# Designing a minibinder against a DUF6457 domain-containing protein

The target is a DUF6457 domain-containing protein from Micrococcales.

Target sequence: MGGCPRAGPPPGRGCGTGARRHPGRQQEATMTNLERWVDALASDLDLDPEVVDIGALLDLARDAAHGIERPAAPLTTFVAGYVAGLAAHDGSGRTVQDVLDRTAELALAWTPEPELPGTAAQAETQD

Starting binder sequence: KKNDDIDDILDALKKLYKLILDLVKDNEESKKKAEKSFEALVNFIKNSNDDDDDDDDDDDDDDDDDDKIIIAIVIFVVLIGYIIAKKKS

Predicted structure:
């Protein structure tokens, strides 16, 4: 009696879930609330998220706050972003990174009360 | 002290927002985007401040909240400045 093997089959109902696409594990596994906000903001403004280097921006803000004063952090970063936007169209070839690096250099070199060793260019004549 | 620092930064942000609105006043769409984005930032900051409703002893967490607020402000002003400059070109 050659019994047919009941080839069996298929489990009828697979799992009804499917589609959790996991892109590779090379990125950080979780996106912080701050990164989600940045991504949403950049998308609303129609710009490339690659322009937003959070670490570089935070370093610049820290350099401005420490090298100048704390309220300079939002002011300095705004100016850097504005200059970077101009640089994108002025044909100079400067990148966003170039602008951020230069701005940080200036903030770190800032001296609010000069111990100026021979500022010969005091335009203010005092009698 | 910490309140002193964040108040100075918020005051600078308010002055900067006024400048931003003046820069985009001729473009209604950019003005709407700037206002919407600023409102979202303010809501983010308020939510960060409102989360201490049950713990009496949060010595270490205060620094963390201030850092997140400063970060959000920085990113907002950079992105807005970049977009304004790019659209003016």
């Amino acid at each position: 009696m050659g019994g047919c093997p009941r080839a069996g089959p298929p489990p009828g109902r697979g799992c009804g879930t499917g589609a959790r696409r996991h892109p590779g594990r090379q990125q950080e596994a979780t996106m912080t609330n701050l990164e989600r906000w940045v991504d949403a903001l950049a998308s609303d403004l129609d710009l490339d998220p690659e322009v937003v280097d959070i670490g570089a921006l935070l370093d610049l803000a820290r350099d401005a706050a420490h090298g100048i004063e704390r309220p300079a952090a939002p002011l300095t970063t705004f100016v850097a972003g504005y200059v970077a936007g101009l640089a994108a169209h002025d044909g100079s070839g400067r990148t966003v990174q170039d602008v951020l690096d230069r701005t940080a250099e200036l903030a770190l070199a800032w001296t609010p009360e000069p111990e100026l060793p021979g500022t010969a260019a005091q335009a203010e004549t005092q009698d | 002290k910490k309140n002193d620092d964040i108040d100075d930064i918020l005051d600078a942000l308010k002055k900067l927002y006024k400048l931003i609105l003046d820069l985009v006043k001729d473009n209604e769409e950019s003005k709407k985007k700037a206002e919407k984005s600023f409102e979202a930032l303010v809501n983010f900051i308020k939510n960060s401040n409102d989360d201490d409703d049950d713990d009496d002893d949060d010595d270490d967490d205060d620094d963390d909240d201030d850092d997140k607020i400063i970060i959000a402000i920085v990113i907002f002003v950079v992105l807005i400045g970049y977009i304004i400059a790019k659209k003016k070109s």

All structures here, and all verdicts on whether binding rises, falls or holds steady, are computed rather than measured.

## 1. Glutamate in place of Lys33

If glutamate replaces the binder's Lys33, binding is likely to be far poorer. The lysine, in helix 2, lies against target Leu45 and hydrogen-bonds to the backbone of target Asp44. Glutamate cannot donate that bond and brings negative charge to an acidic patch, which may explain why the mutant has no reliable modelled position. The starting design stays.

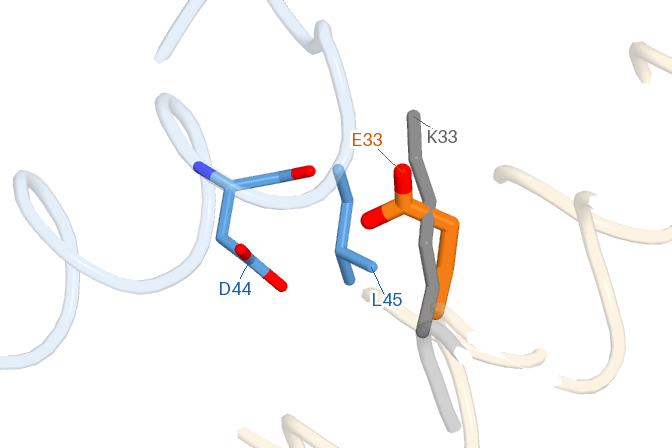
Glutamate (orange) in place of binder Lys33 (gray), with target Asp44 and Leu45 in blue. Each close-up shows one of several predicted models, with close polar atoms joined by dashes; the text follows the consensus of the predictions, so the two can differ.

## 2. Glutamate in place of Leu79

With glutamate in place of Leu79, the binder's predicted hold on the target is far weaker. This helix 3 leucine nestles among target Leu41, Leu47 and Val52, where burying a charge is probably costly. No dependable complex emerges, and leucine stays.

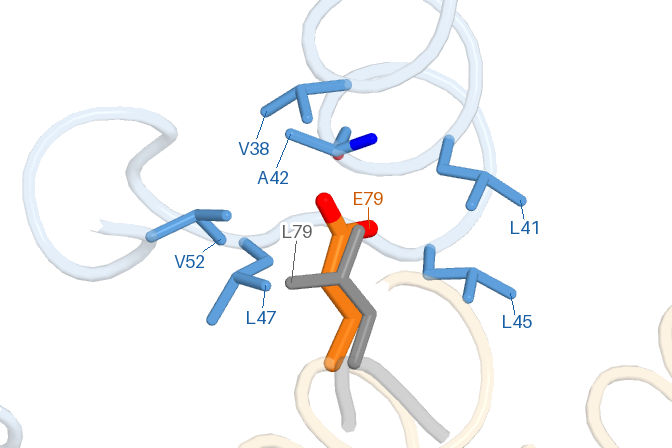
Glutamate in place of binder Leu79, with target Leu41, Leu47 and Val52.

## 3. Methionines in place of Leu19 and Ser37

For the mutant with methionines in place of binder Leu19 and Ser37, computed binding strength shrinks sharply. Originally, Leu19 grazes target Phe78, while Ser37 skims target Leu41, Asp44 and Leu45. Longer side chains may not fit, but the mutant's placement is uncertain and neither substitution can be blamed alone. Both are dropped.

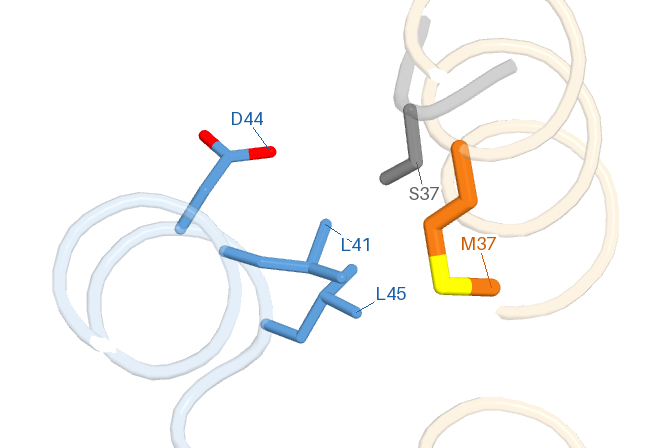
Methionine in place of binder Ser37, with target Leu41, Asp44 and Leu45.

## 4. Tryptophan in place of Tyr82

Binding is examined with tryptophan in place of binder Tyr82, and the prediction is a large loss. The tyrosine fits against target Leu47, Val51, Gly81, Ala84 and Gly85, with a hydrogen bond between its backbone and that of Gly81. The larger double ring may prevent this close approach. The mutant finds no convincing fit, so tyrosine stays.

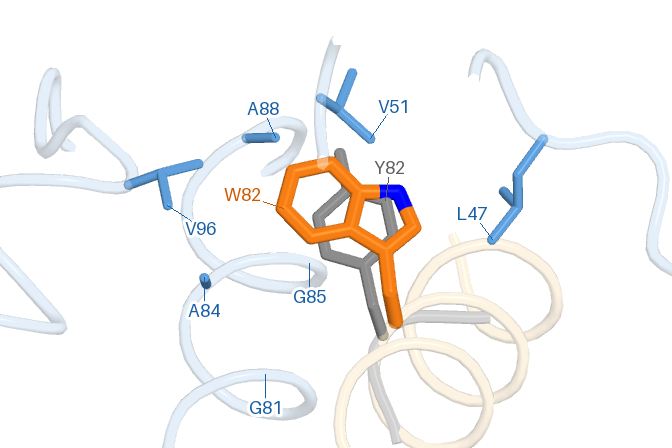
Tryptophan in place of binder Tyr82, with target Leu47, Val51, Gly81, Ala84 and Gly85.

## 5. Asparagine in place of Asp8, glutamate in place of Lys36

If the binder takes asparagine in place of Asp8 and glutamate in place of Lys36, binding is expected to be much poorer. Asp8 rests on target Pro71, and Lys36 forms a salt bridge with target Asp44. Reversing the lysine's charge plausibly creates repulsion, though the substitutions are not separated and the mutant's geometry is unreliable. Neither is kept.

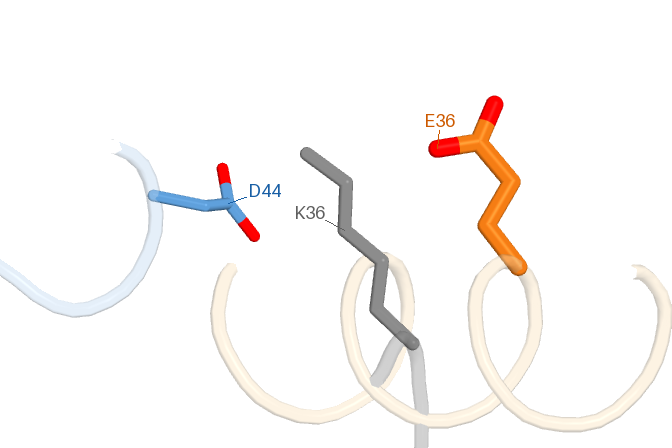
Glutamate in place of binder Lys36, with target Asp44.

## 6. Glycine in place of Ala85

With glycine in place of Ala85, the binder's modelled hold is stronger. Alanine presses against target Tyr82, Gly85 and Leu86, whereas glycine only brushes them. Removing the methyl group may let the end of helix 3 settle closer, since binder Lys88 now reaches target Tyr82 and binder Ser89 reaches target Leu86. The salt bridge from binder Lys36 to target Asp44 disappears, so it seems dispensable. This mutant becomes the best design so far.

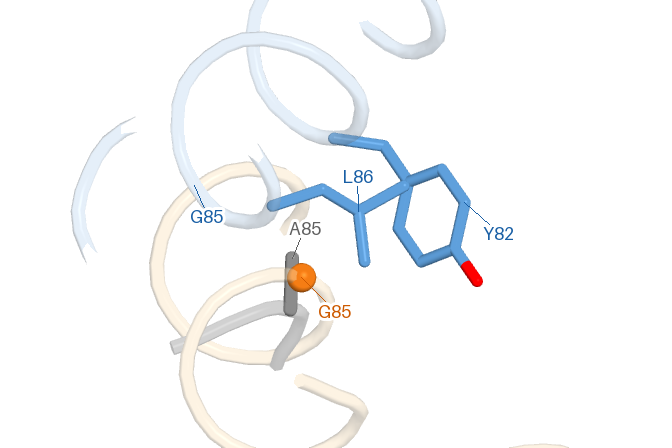
Glycine in place of binder Ala85, with target Tyr82, Gly85 and Leu86.

## 7. Valine in place of Ala12

For valine in place of binder Ala12, predicted binding strength persists at about the same level. The helix 1 alanine lightly touches target Pro71 and Pro74, while valine sits firmly against target Pro74 and Leu75. Binder Leu16 also gains target Pro74, but binder Ile84 loses target Phe78, perhaps offsetting the extra packing. Alanine stays.

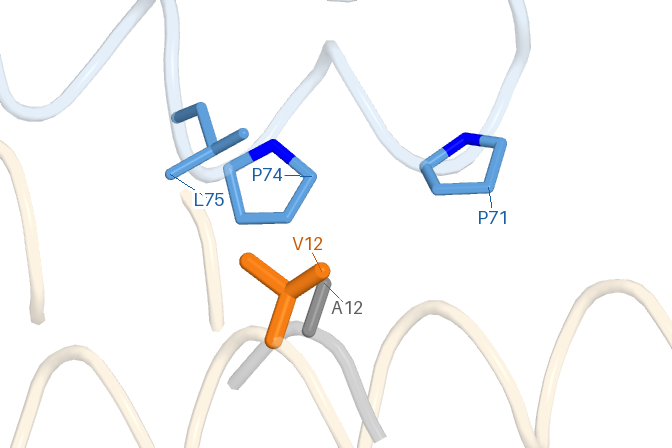
Valine in place of binder Ala12, with target Pro71, Pro74 and Leu75.

## 8. Phenylalanine in place of Val78, methionine in place of Ile83

Binding is assessed with phenylalanine in place of binder Val78 and methionine in place of Ile83, and the computed result is a gain over the best design so far. Valine meets target Leu57 and Thr77, whereas the ring extends among target Val51, Val52, Leu57, Ala80, Gly81 and Val96. Methionine touches target Leu45 and Leu47 more lightly than isoleucine does, and binder Lys36 recovers its salt bridge. Better filling of a hydrophobic pocket is a plausible cause, but the gain belongs to the pair. Both carry forward.

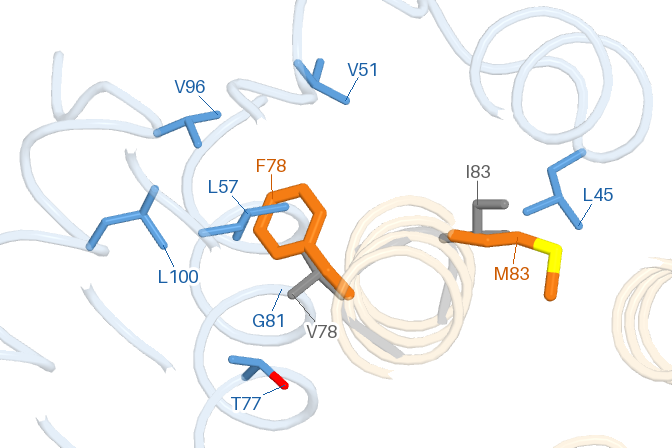
Phenylalanine and methionine in place of binder Val78 and Ile83, with target Leu45, Val51, Leu57, Gly81 and Val96.

## 9. Glutamate in place of Ile9

If glutamate replaces binder Ile9, binding is predicted to be comparable. Isoleucine leans on target Pro74, while glutamate lies against target Arg70. Nearness to a positive charge may compensate for the lost nonpolar contact. Isoleucine stays.

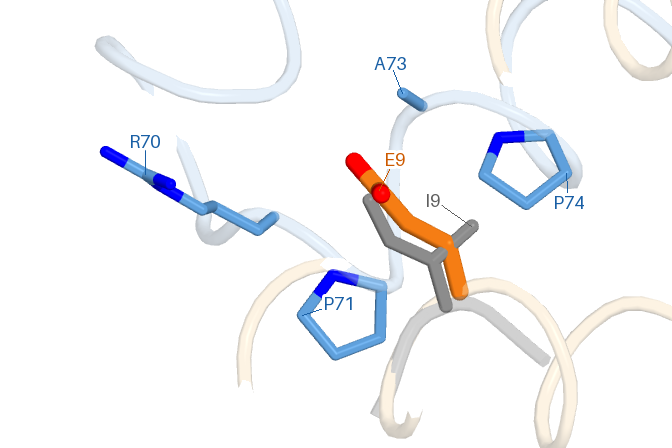
Glutamate in place of binder Ile9, with target Arg70 and Pro74.

## 10. Glutamate in place of Asp63

With glutamate in place of Asp63, the binder's predicted hold is essentially unchanged. This loop position keeps its charge and makes no lasting target contact in either form. Binder Phe44 picks up target Leu34 without evident benefit, and aspartate stays.

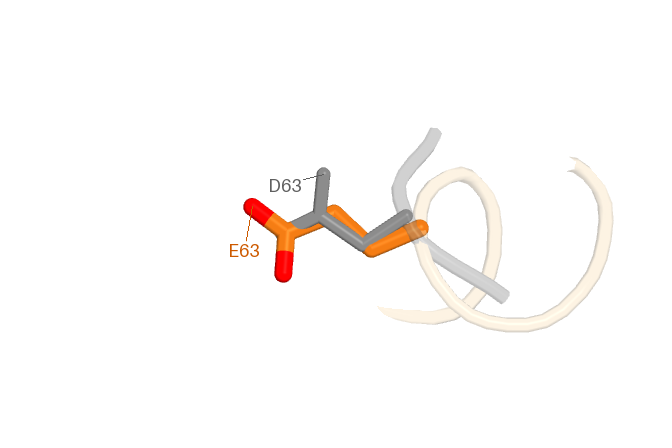
Glutamate in place of binder Asp63, with no target residue near enough to draw.

## 11. Asparagine in place of Ile71

For asparagine in place of binder Ile71, computed binding strength grows. Both side chains contact target Leu34 and Leu58, so the local contacts do not explain the gain. Elsewhere, binder Lys33 forms a salt bridge with target Asp46, and target Trp37 gains packing from binder Ala40 and a backbone hydrogen bond from binder Ala72, although binder Leu79 loses target Ala42. The binder may sit a little differently. Asparagine joins the best design so far.

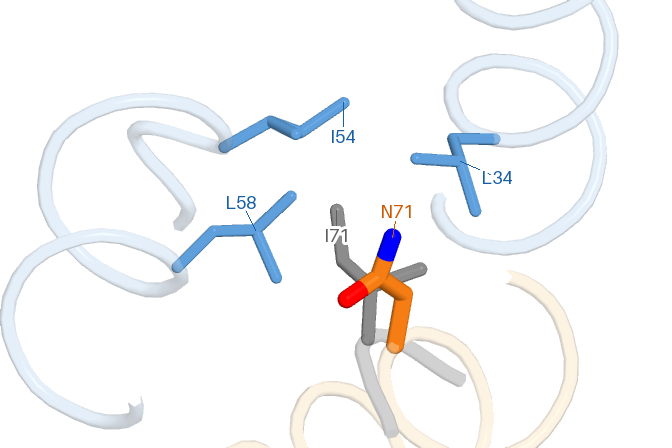
Asparagine in place of binder Ile71, with target Leu34, Ile54 and Leu58.

## 12. Valine in place of Ala72, lysine in place of Val77

Binding is examined with valine in place of binder Ala72 and lysine in place of Val77, and the prediction is a large loss. Position 72 still touches target Trp37 but loses its hydrogen bond. Position 77 keeps target Pro74 and Phe78 but loses target Thr77. Although helix 3 gains other contacts, binder Ala12, Leu16 and Ile20 let go of target Pro71, Leu75 and Phe78, respectively, suggesting that helix 1 is displaced. Either substitution could be responsible, and both are dropped.

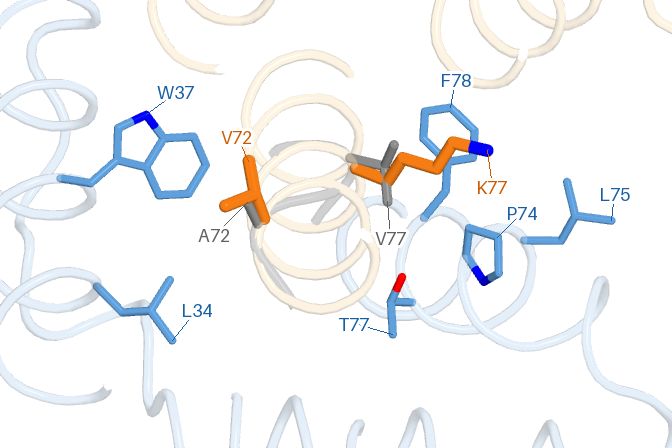
Valine and lysine in place of binder Ala72 and Val77, with target Trp37, Pro74, Thr77 and Phe78.

## 13. Glutamate in place of Asp63, revisited

If glutamate replaces Asp63 in the binder that now carries Asn71, binding is expected to be comparable. Again, neither acidic side chain engages the target steadily, and aspartate stays.

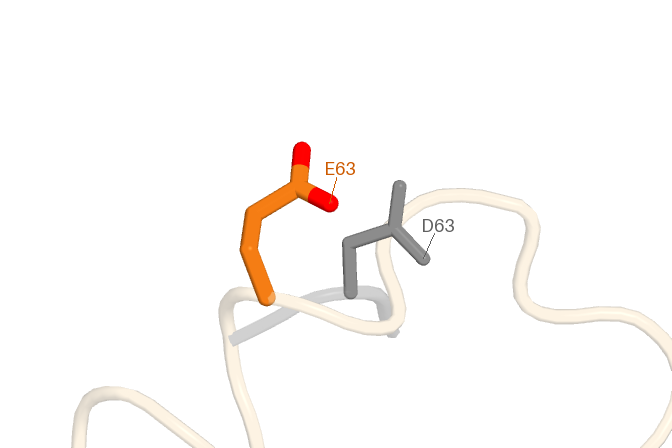
Glutamate in place of binder Asp63, too far from the target for any of its residues to appear.

## 14. Isoleucine in place of Phe78

With isoleucine in place of its Phe78, the binder's modelled hold is weaker. Isoleucine keeps target Leu57 and Gly81 and adds Thr77, but misses target Val52 and Ala80. Among other shifts, binder Lys33 loses its salt bridge and binder Ala72 its hydrogen bond. Like the original valine, this smaller, branched residue probably fills the pocket less well. Phenylalanine stays.

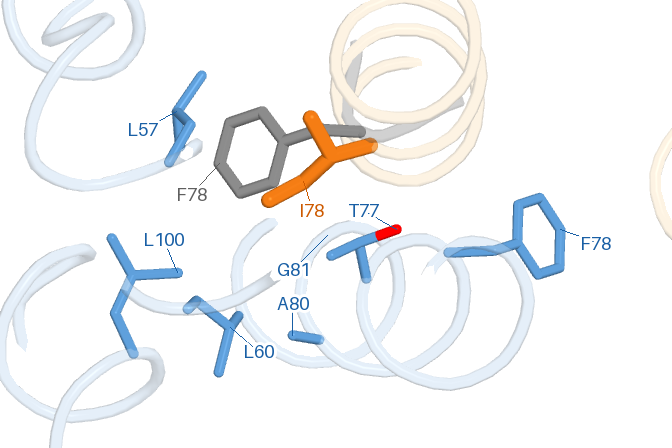
Isoleucine in place of binder Phe78, with target Leu57, Thr77, Ala80 and Gly81.

## 15. Glutamates in place of Asp63 and Val77

For glutamates in place of binder Asp63 and Val77, predicted binding strength remains about the same. Position 63 still has no stable partner. Glu77 keeps target Pro74 and Phe78 and loses Thr77, just as lysine does in mutant 12. That earlier loss therefore probably reflects lysine specifically, Val72 or their combination, since this position can evidently accept a charge. Neither glutamate is kept.

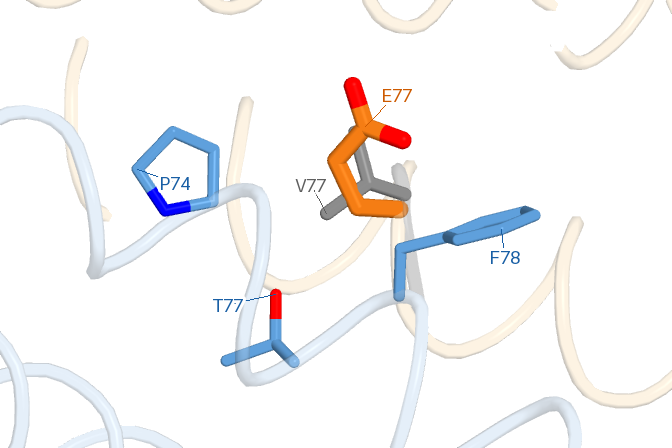
Glutamate in place of binder Val77, with target Pro74, Thr77 and Phe78.

## 16. Tyrosine in place of Ser37

Binding is assessed with tyrosine in place of binder Ser37, and the computed result is a large loss relative to the best design so far. Serine only skims target Leu41, Asp44 and Leu45, whereas tyrosine presses on the first two. Meanwhile, binder Ala12, Lys33 and Lys36 lose contacts with target Pro71, Asp46 and Asp44, respectively. Bulk here may wedge the proteins apart, consistent with mutant 3. Serine stays.

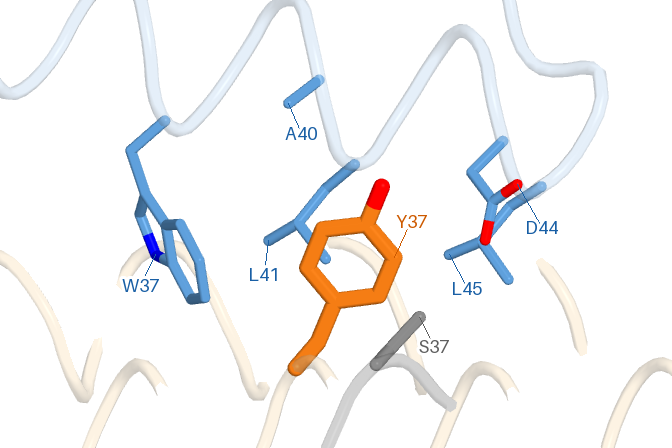
Tyrosine in place of binder Ser37, with target Leu41, Asp44 and Leu45.

## What this target wants from a binder

The overall best design carries Asn71, Phe78, Met83 and Gly85, and is predicted to bind far better than the start, with a confidently modelled interface.

Final binder sequence: KKNDDIDDILDALKKLYKLILDLVKDNEESKKKAEKSFEALVNFIKNSNDDDDDDDDDDDDDDDDDDKIINAIVIFVFLIGYMIGKKKS

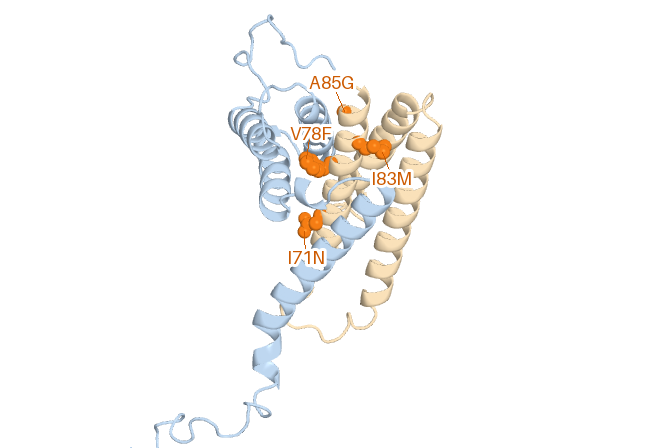
The final complex, with the target pale blue, the binder pale orange and the substituted side chains as orange spheres.

The predictions favor a largely hydrophobic helix 3 at the center of the interface. Binder Phe78 supplies an aromatic ring beside target Val52 and Leu57, binder Leu79 supplies an aliphatic chain against target Leu41 and Leu47, and binder Tyr82 lies over target Gly81 and Gly85. Toward the ends of this helix, they favor asparagine at 71 and glycine at 85.

On the flanks, nonpolar residues of helix 1 cover target Pro71, Pro74, Leu75 and Phe78. In helix 2, the predictions favor lysines at 33 and 36, facing target Asp46 and Asp44, and a small residue at 37. Binder positions 9, 12 and 63 tolerate the substitutions tried, and 77 tolerates glutamate.

The predictions argue against negative charge at binder positions 33 and 79, bulk at 37, a smaller branched residue at 78 and tryptophan at 82. Binder Glu36, Val72 and Lys77 also call for caution, although each appears only alongside another substitution.